# Nanobody designs against a PqqA binding protein

The target is a PqqA binding protein from Alphaproteobacteria: MAGAVVFGEDSVPHLPRGVRLKFDTPRDQWVLLAPERMFVLDEIAHEIIKCCDGEANVAAIVDDLSGRFEAPRDAVAKDVIALLQDFADKGVMDA

The starting nanobody (VHH), numbered sequentially along its chain: QVQLVESGGGLVQAGGSLRLSCAASGRTLSTYNMGWFRQAPGKEREFVAAISWIFNYKYYADSVKGRFTISRDNAKNTVYLQMNSLKPEDTAVYYCAASSNLYRVTSPESYDYWGQGTQVTVSS

The predicted pose of the binder on its target:
């Protein structure tokens, strides 16, 4: 259980055991699969989750995304951390 | 519990502009995805535009790209749809929608809350 995880810029996010990204070819969409749940990811959520490989920390993820989406770093950091925290609360993100 | 109220609809000549507003009450929607959909008589409700709370990332139907702009003002708990270069085929009832699900913005099934709609009529 990934409860009590609090994300900050030093956190190294990864998908917990049994959770994976999958491309749903018939529906042309990315999904995050968990044992009894599925989350359909829109484009921006998919880009963030793709970075959660257990090697990059949040700071590095934020630097990459702020450059690629040409968005202010402060805003990107806040939103990335909020998404990771939401997914951790749902049991589909760990660090 | 969320209540959404659209305004700003009306009758406009082709080539004209309208600005739709969607005021939310009951909850702060700063972490909700917000969308605009439209429905012409006898047709299914179709996606127009959405704004994700993540990076305020914006999505548009191909038929409105370059003409419509979605935006949000979290301090006013309001979402806007600026509609420029309007065409008769834009005539429809426009609905505002809100979803606490972070991940599906173009599908009406993903939205938990819906407004009552505002009529937009574009005359030739």
């Amino acid at each position: 259980m990934a409860g009590a995880v609090v994300f900050g810029e030093d956190s190294v996010p990864h998908l917990p055991r049994g959770v994976r990204l999958k491309f749903d070819t018939p529906r042309d969409q990315w999904v995050l699969l968990a044992p009894e749940r599925m989350f359909v990811l829109d484009e921006i959520a998919h880009e963030i989750i793709k970075c959660c490989d257990g090697e990059a920390n949040v700071a590095a993820i934020v630097d990459d995304l702020s450059g690629r989406f040409e968005a202010p770093r402060d805003a990107v950091a806040k939103d990335v951390i909020a998404l990771l925290q939401d997914f951790a609360d749902k049991g589909v993100m760990d660090a | 519990q969320v209540q959404l109220v659209e305004s700003g609809g009306g009758l406009v000549q082709a080539g004209g502009s309208l600005r739709l507003s969607c005021a939310a009450s009951g909850r702060t929607l700063s972490t909700y995805n917000m969308g605009w959909f439209r429905q012409a008589p006898g047709k299914e409700r179709e996606f127009v535009a959405a704004i994700s709370w993540i990076f305020n990332y914006k999505y548009y139907a191909d038929s409105v790209k370059g003409r419509f702009t979605i935006s949000r003002d979290n301090a006013k708990n309001t979402v806007y749809l600026q509609m420029n270069s309007l065409k008769p085929e834009d005539t429809a009832v426009y609905y505002c929608a809100a979803s606490s699900n972070l991940y599906r913005v173009t599908s009406p099934e993903s939205y938990d809350y819906w407004g009552q709609g505002t009529q937009v009529t574009v005359s030739s």

Every structure and outcome here comes from prediction, and no binding has been measured.

## The CDR2 and CDR3 loops

The first design combines S52R and N56G in the nanobody's CDR2. Ser52 lightly brushes the target's Asp42 and Ile44, while Asn56 has no consistent contact. It ranks far worse than the starting sequence, which remains the parent, the best design so far. No reliable binding pose emerges. Arginine may be too large for the space, or glycine may loosen the loop, but the pair cannot be separated.

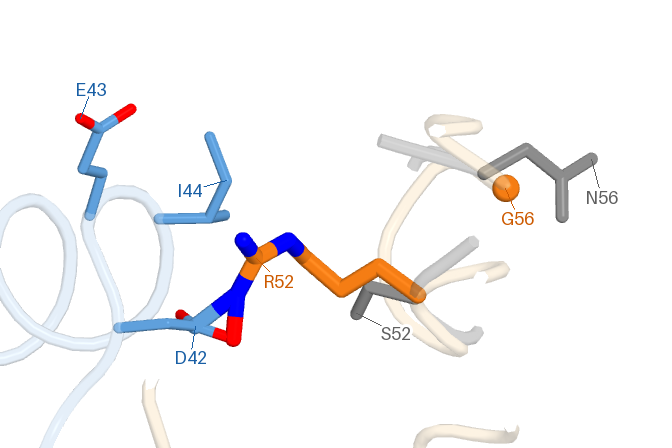
S52R and N56G near the target's Asp42, Glu43 and Ile44, with old side chains gray, new ones orange and target residues blue. Throughout, dashed lines are the polar contacts of just the one model drawn; the discussion ignores those that don't recur across predictions.

Next come F55K in CDR2 and Y103E in CDR3. Phe55 lies against the target's Ile44, Ile48, Val76, Asp79 and Val80, with a backbone hydrogen bond to Asp79. Tyr103 touches the target's Val40, Leu41, Ala45, Leu83 and Phe87, and hydrogen-bonds to Asp86 and, backbone to backbone, to Asp42. This design also ranks far worse, and its placement is uncertain. Both replacements put charge on largely nonpolar surfaces, so either could be responsible.

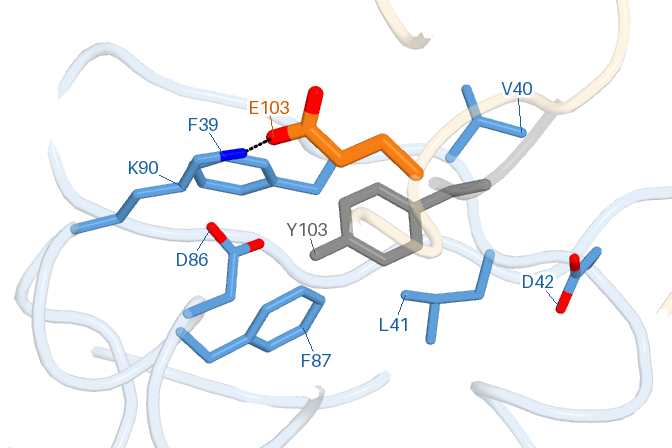
Y103E beside target residues including Val40, Leu41, Asp86 and Phe87.

F55M is then paired with L102N. Phe55 has the mostly hydrophobic contacts just described, while Leu102 in CDR3 only skims the target's Asp42, Leu83, Asp86 and Phe87. The design ranks better and becomes the parent. Met55 keeps the backbone bond to Asp79 and settles against the target's Ile44, Phe69 and Val76, whereas Asn102 makes only glancing contacts. Flexible methionine may suit this patch between helices better than a rigid ring, though neither replacement is tested alone.

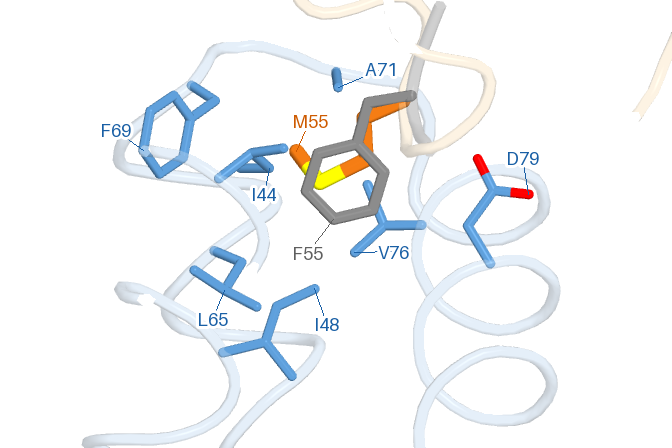
F55M among target residues including Ile44, Phe69, Val76 and Asp79.

## CDR3 and the target's Val40 strand

R104G removes a long, positive side chain that, in this parent, grazes the target's Arg27, Gln29 and Val40. The result ranks better, and Gly104 is carried forward. It forms a backbone-to-backbone hydrogen bond with Val40, and the binder's Tyr103 regains its bond to the target's Asp86. Glycine probably lets the loop approach the strand more closely, and may also relieve repulsion from Arg27.

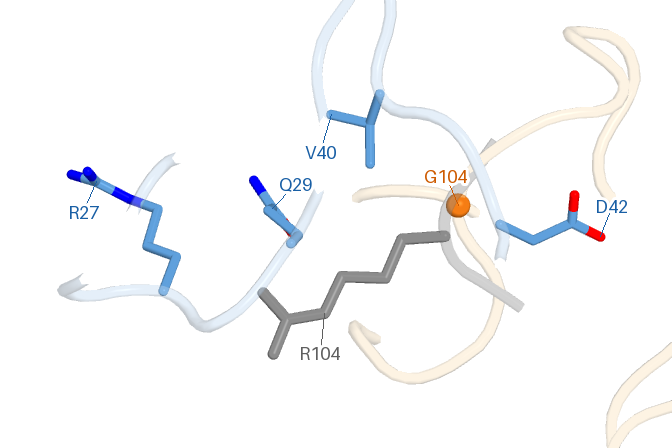
R104G with the target's Arg27, Gln29, Val40 and Asp42.

Y103R replaces the ring that now rests on the target's Leu41, Leu83 and Phe87 and hydrogen-bonds to Asp86. This design ranks far worse. Arg103 touches the target's Val40 and bonds to its backbone, but abandons the tyrosine's contacts. The binder's Asn33 and Asn102 gain hydrogen bonds to the target's Asp42, while Val105 loses contact with it. The new bonds apparently cannot make up for leaving a hydrophobic patch uncovered.

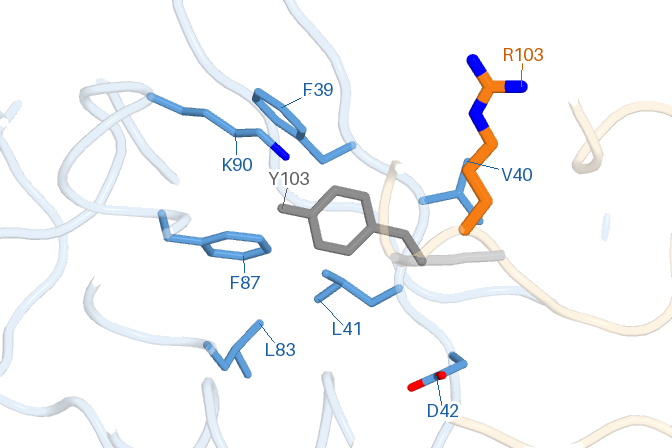
Y103R near the target's Val40, Leu41, Leu83 and Phe87.

N102Y puts an aromatic ring where the parent's asparagine has no lasting contact with the target. The design ranks worse. Tyr102 reaches the target's Leu83, Asp86 and Phe87 and hydrogen-bonds to Asp86, while the binder's Tyr103 loses its own bond there. The neighboring tyrosines may be competing for one surface, so that a gain for one costs the other.

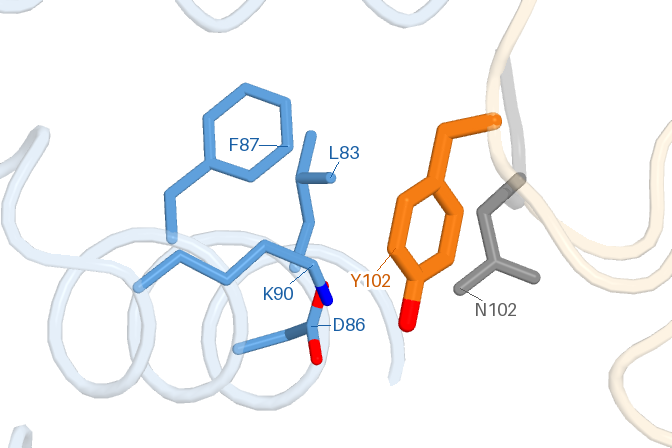
N102Y facing the target's Leu83, Asp86, Phe87 and Lys90.

With Y103Q, a neutral amide takes the place of the ring that covers the target's Leu41, Leu83 and Phe87. It ranks worse than the parent. Gln103 makes a backbone bond to the target's Val40, and the binder's Asn33 bonds to Asp42, but the hydrophobic contacts are gone. Even without a charge, a polar tip seems poorly matched to this patch.

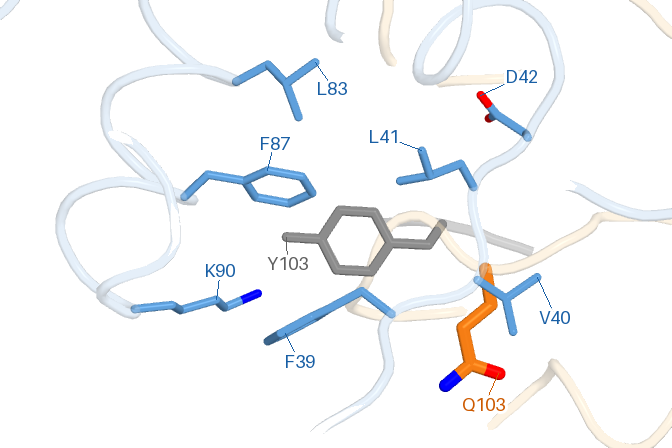
Y103Q with target residues including Val40, Leu41, Leu83 and Phe87.

## Around the target's Asp42

Two CDR2 replacements, S52N and Y59H, come together. Ser52 just reaches the target's Asp42 and Ile44. Tyr59 lies along Asp42 and Glu43, hydrogen-bonding to Asp42 and to the backbone of Glu43 and Ile44. The pair ranks far worse, leaving no dependable model of the complex. Histidine may be too short to reproduce the tyrosine's bonds, or asparagine may crowd position 52.

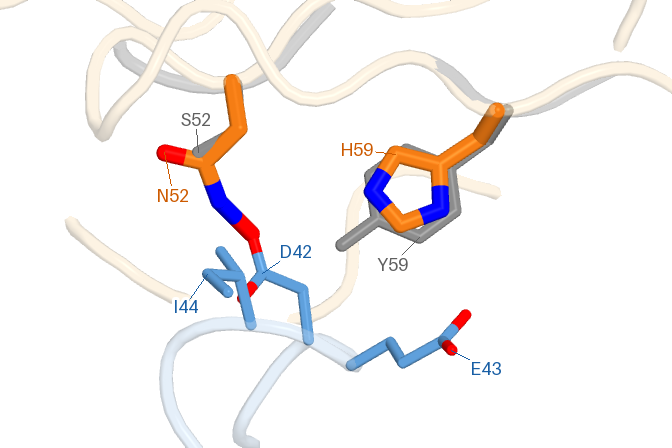
Y59H and S52N beside the target's Asp42, Glu43 and Ile44.

Y103D substitutes a short acid for the tyrosine that touches the target's Leu41, Leu83 and Phe87 and bonds to Asp86. The design ranks far worse. Asp103 only brushes the target's Val40 and Asp42, although the binder's Asn33 again bonds to Asp42. Aspartate offers little nonpolar surface, and its charge is probably unwelcome near the acidic Asp42 and Asp86.

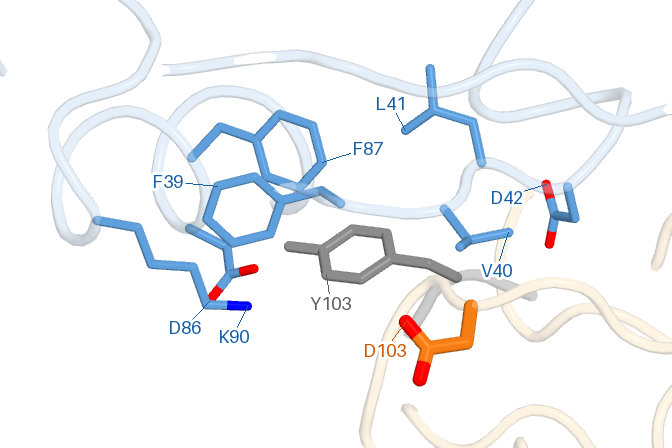
Y103D near the target's Val40, Asp42, Asp86 and Phe87.

Y103M exchanges the same tyrosine, with its hydrophobic contacts and its bond to the target's Asp86, for a flexible nonpolar chain. This one ranks better and is the new parent. Met103 nestles against the target's Leu41, Asp42 and Ala45, and its backbone bonds to those of Val40 and Asp42. Elsewhere in the binder, Asn33 gains a bond to Asp42, Tyr59 loses one, and Trp53 loses contact with the target's Asp79.

Methionine seems to allow backbone pairing while still covering nonpolar surface. The Asn33 bond alone cannot explain the gain, since it also appears with arginine, glutamine and aspartate.

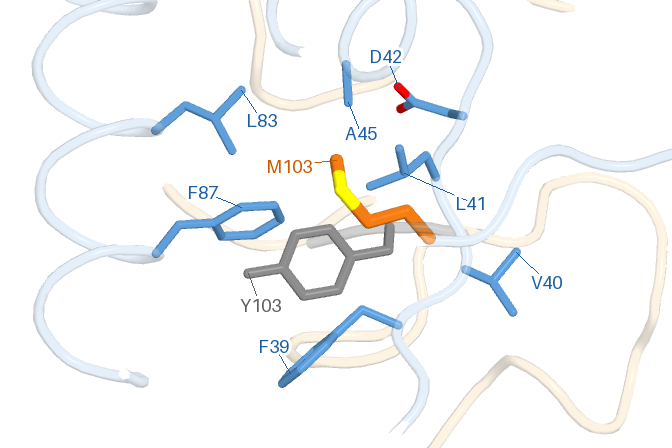
Y103M among target residues including Val40, Leu41, Asp42 and Ala45.

Y59T shortens the CDR2 residue that lies over the target's Asp42 and Glu43 and bonds to the backbone of Glu43 and Ile44. It ranks far worse. Thr59 makes no consistent contact, and the binder's Met103 loses touch with the target's Ala45, although Tyr57 gains contact and a bond with Glu43. Threonine has a hydroxyl too, but likely cannot carry it far enough to reach the start of the target's helix.

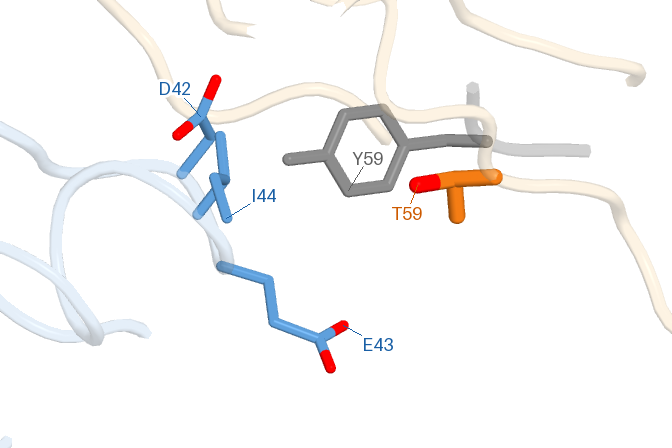
Y59T with the target's Asp42, Glu43 and Ile44.

In M103N, a small amide replaces the methionine that touches the target's Leu41, Asp42 and Ala45 and pairs with its backbone. The design ranks far worse. Asn103 retains only the backbone bond to Val40, and the binder's Asn102 loses contact with that residue. CDR2 picks up contacts with the target's Glu43, Ile48 and Asp79, yet these do not compensate. Again, position 103 appears to need a sizable hydrophobic group.

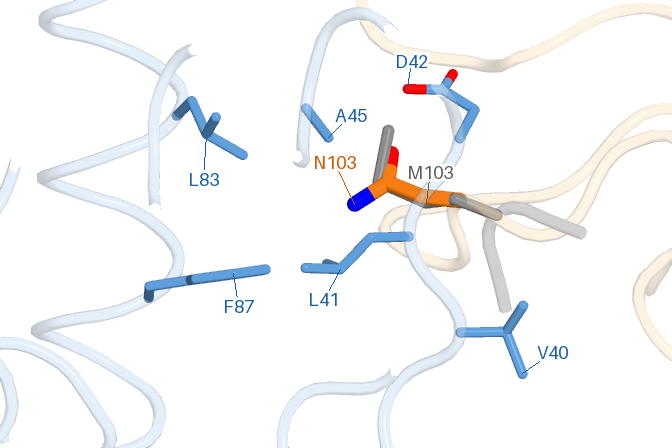
M103N near the target's Val40, Leu41, Asp42 and Ala45.

## CDR2 and the target's helices

I54M alters the CDR2 residue seated on the target's Ile44, Ala45 and Leu83. It ranks far worse than the parent. Met54 keeps those contacts and extends to Ile48 and Asp79, and other binder residues add contacts too, but Tyr59 loses its bond to the backbone of the target's Ile44. The contacts do not readily explain so large a drop. Perhaps compact, branched isoleucine holds the loop in a way that the longer methionine cannot.

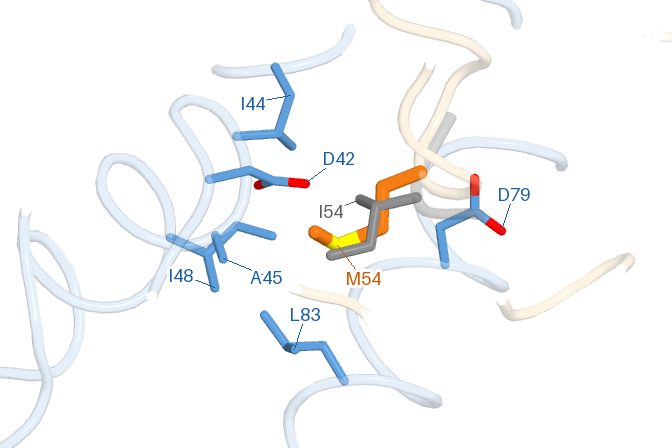
I54M among target residues including Ile44, Ala45, Ile48, Asp79 and Leu83.

W53I trades the broad ring lying on the target's Ala82 and Leu83 for a smaller hydrophobic group. The design ranks far worse and cannot be placed reliably on the target. Being nonpolar is apparently not enough here: tryptophan's flat face may be needed to cover the helix or to support the shape of CDR2.

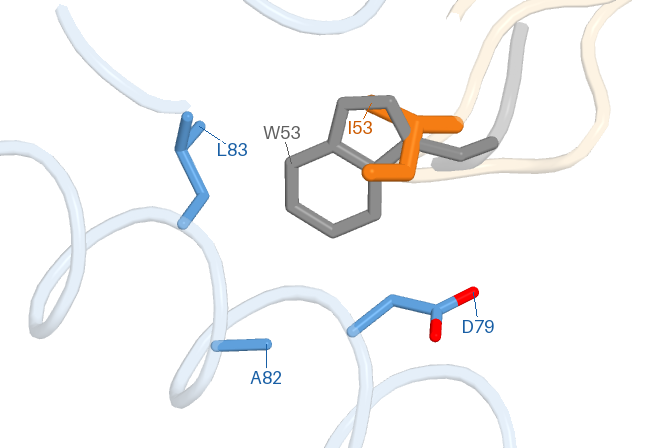
W53I overlaid on the parent's pose, beside the target's Asp79, Ala82 and Leu83.

I54R brings a long, charged side chain to the spot where isoleucine meets the target's Ile44, Ala45 and Leu83. This too ranks far worse, with no trustworthy pose. Although the target's Asp79 is nearby, arginine would probably crowd the site and bury charge among nonpolar residues. Both longer replacements at this position fare badly, which suggests a close fit.

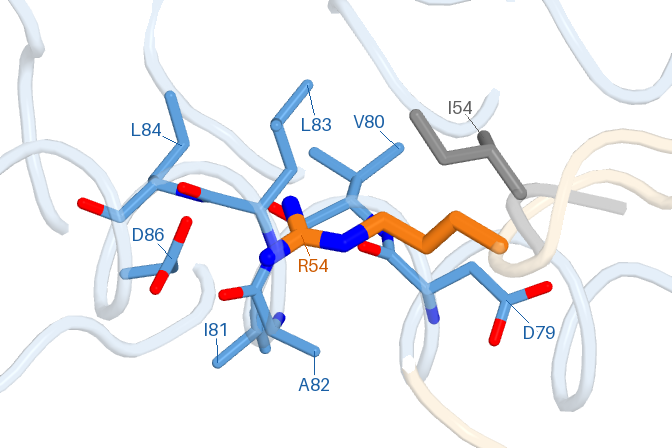
I54R overlaid on the parent's pose, with target residues including Asp79, Val80, Leu83 and Asp86.

## Both sides of the target's Ile44

S52M is combined with M103Y. In this parent, Ser52 hydrogen-bonds to the target's Asp42, while Met103 touches Leu41, Asp42 and Ala45 and pairs with the target's backbone. The combination ranks far worse and yields no convincing complex. Tyrosine at 103 is compatible with a pose in earlier parents, so suspicion falls mainly on Met52, which adds bulk and removes a hydroxyl. That remains an inference, because Ser52 is never replaced alone.

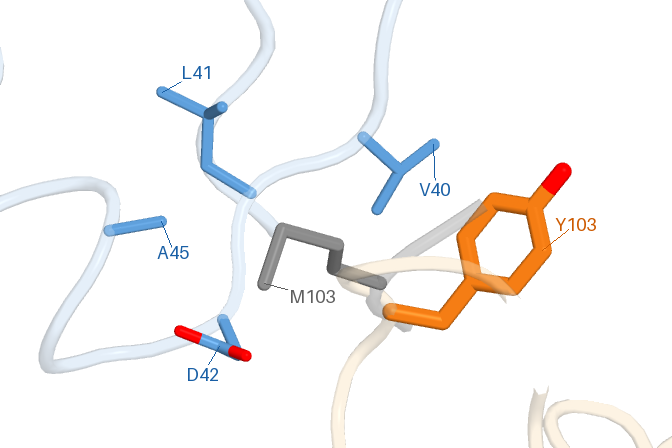
M103Y with the target's Val40, Leu41, Asp42 and Ala45.

M55I introduces a branched side chain where methionine touches the target's Ile44, Phe69 and Val76 and makes a backbone bond to Asp79. The design ranks worse. Ile55 preserves all of this and adds the target's Ala71, while the binder's Trp53, Ile54 and Tyr57 also gain contacts. These changes do not account for the decline, though an unbranched chain may simply fit with less strain.

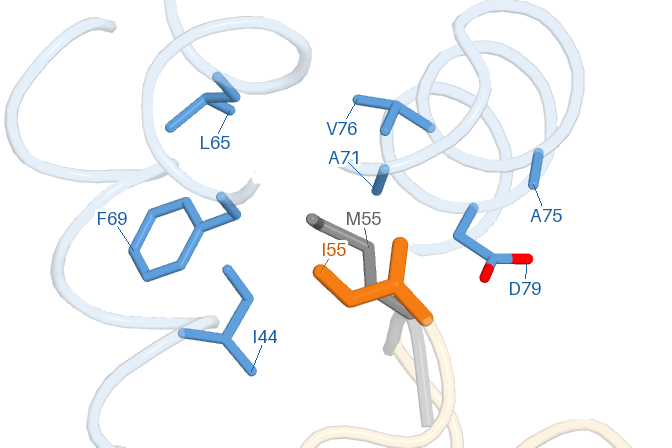
M55I among target residues including Ile44, Phe69, Ala71, Val76 and Asp79.

Y59S places a small hydroxyl side chain where tyrosine covers the target's Asp42 and Glu43 and bonds to the backbone of Glu43 and Ile44. It ranks far worse. Ser59 scarcely reaches Glu43, and the binder's Tyr57 again gains contact and a bond there without rescuing the design. As with threonine, the likely problem is the loss of tyrosine's reach and ring surface.

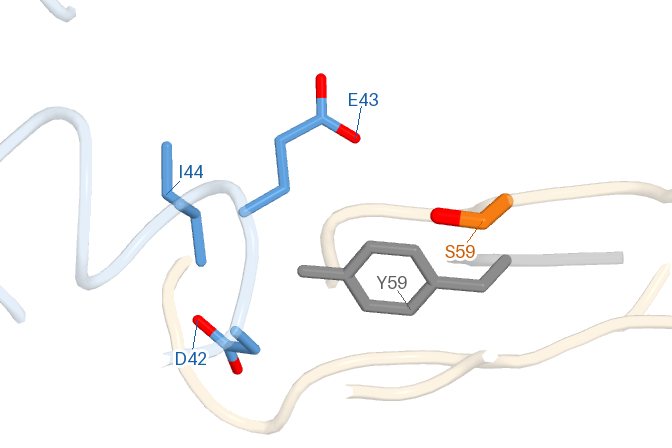
Y59S beside the target's Asp42, Glu43 and Ile44.

## What this target wants from a binder

The best design carries F55M, L102N, Y103M and R104G. It ranks far better than the starting nanobody, and its interface is predicted with confidence.

Its sequence is: QVQLVESGGGLVQAGGSLRLSCAASGRTLSTYNMGWFRQAPGKEREFVAAISWIMNYKYYADSVKGRFTISRDNAKNTVYLQMNSLKPEDTAVYYCAASSNNMGVTSPESYDYWGQGTQVTVSS

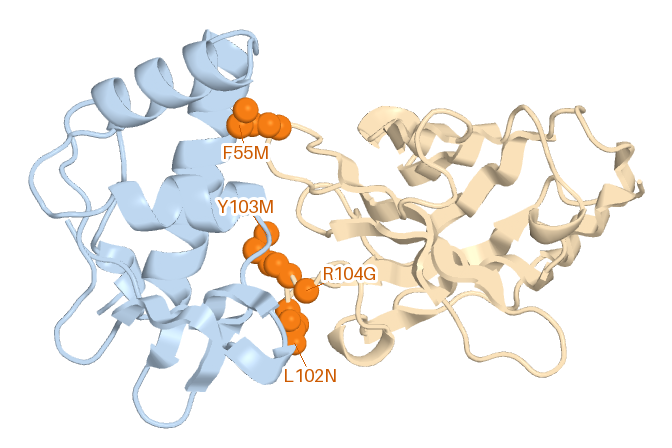
The final complex, with the target pale blue, the binder pale orange and side chains that differ from the start shown as orange spheres.

On the target's helices, the predictions favor hydrophobic CDR2 residues of particular shapes: broad Trp53 over Ala82 and Leu83, compact Ile54 against Ile44, Ala45 and Leu83, and flexible Met55 against Ile44, Phe69 and Val76.

Around the target's Asp42, they favor well-placed hydrogen bonds. The binder's Tyr59 reaches the backbone of Glu43 and Ile44, while Asn33 and Ser52 bond to Asp42. Keeping position 52 small looks prudent, though the evidence comes only from paired replacements.

In CDR3, the predictions favor methionine at 103, which covers the target's Leu41 and Ala45 while pairing with the backbone of Val40 and Asp42. They also prefer glycine to arginine at 104 and asparagine to tyrosine at 102. The binder's Tyr57, Asn101 and Val105 contact the target as well, but are untested.

The predictions disfavor charged or amide side chains at 103, longer ones at 54, and smaller ones at 53 or 59. Extra contacts alone are a poor guide, since several designs gain them and still rank worse.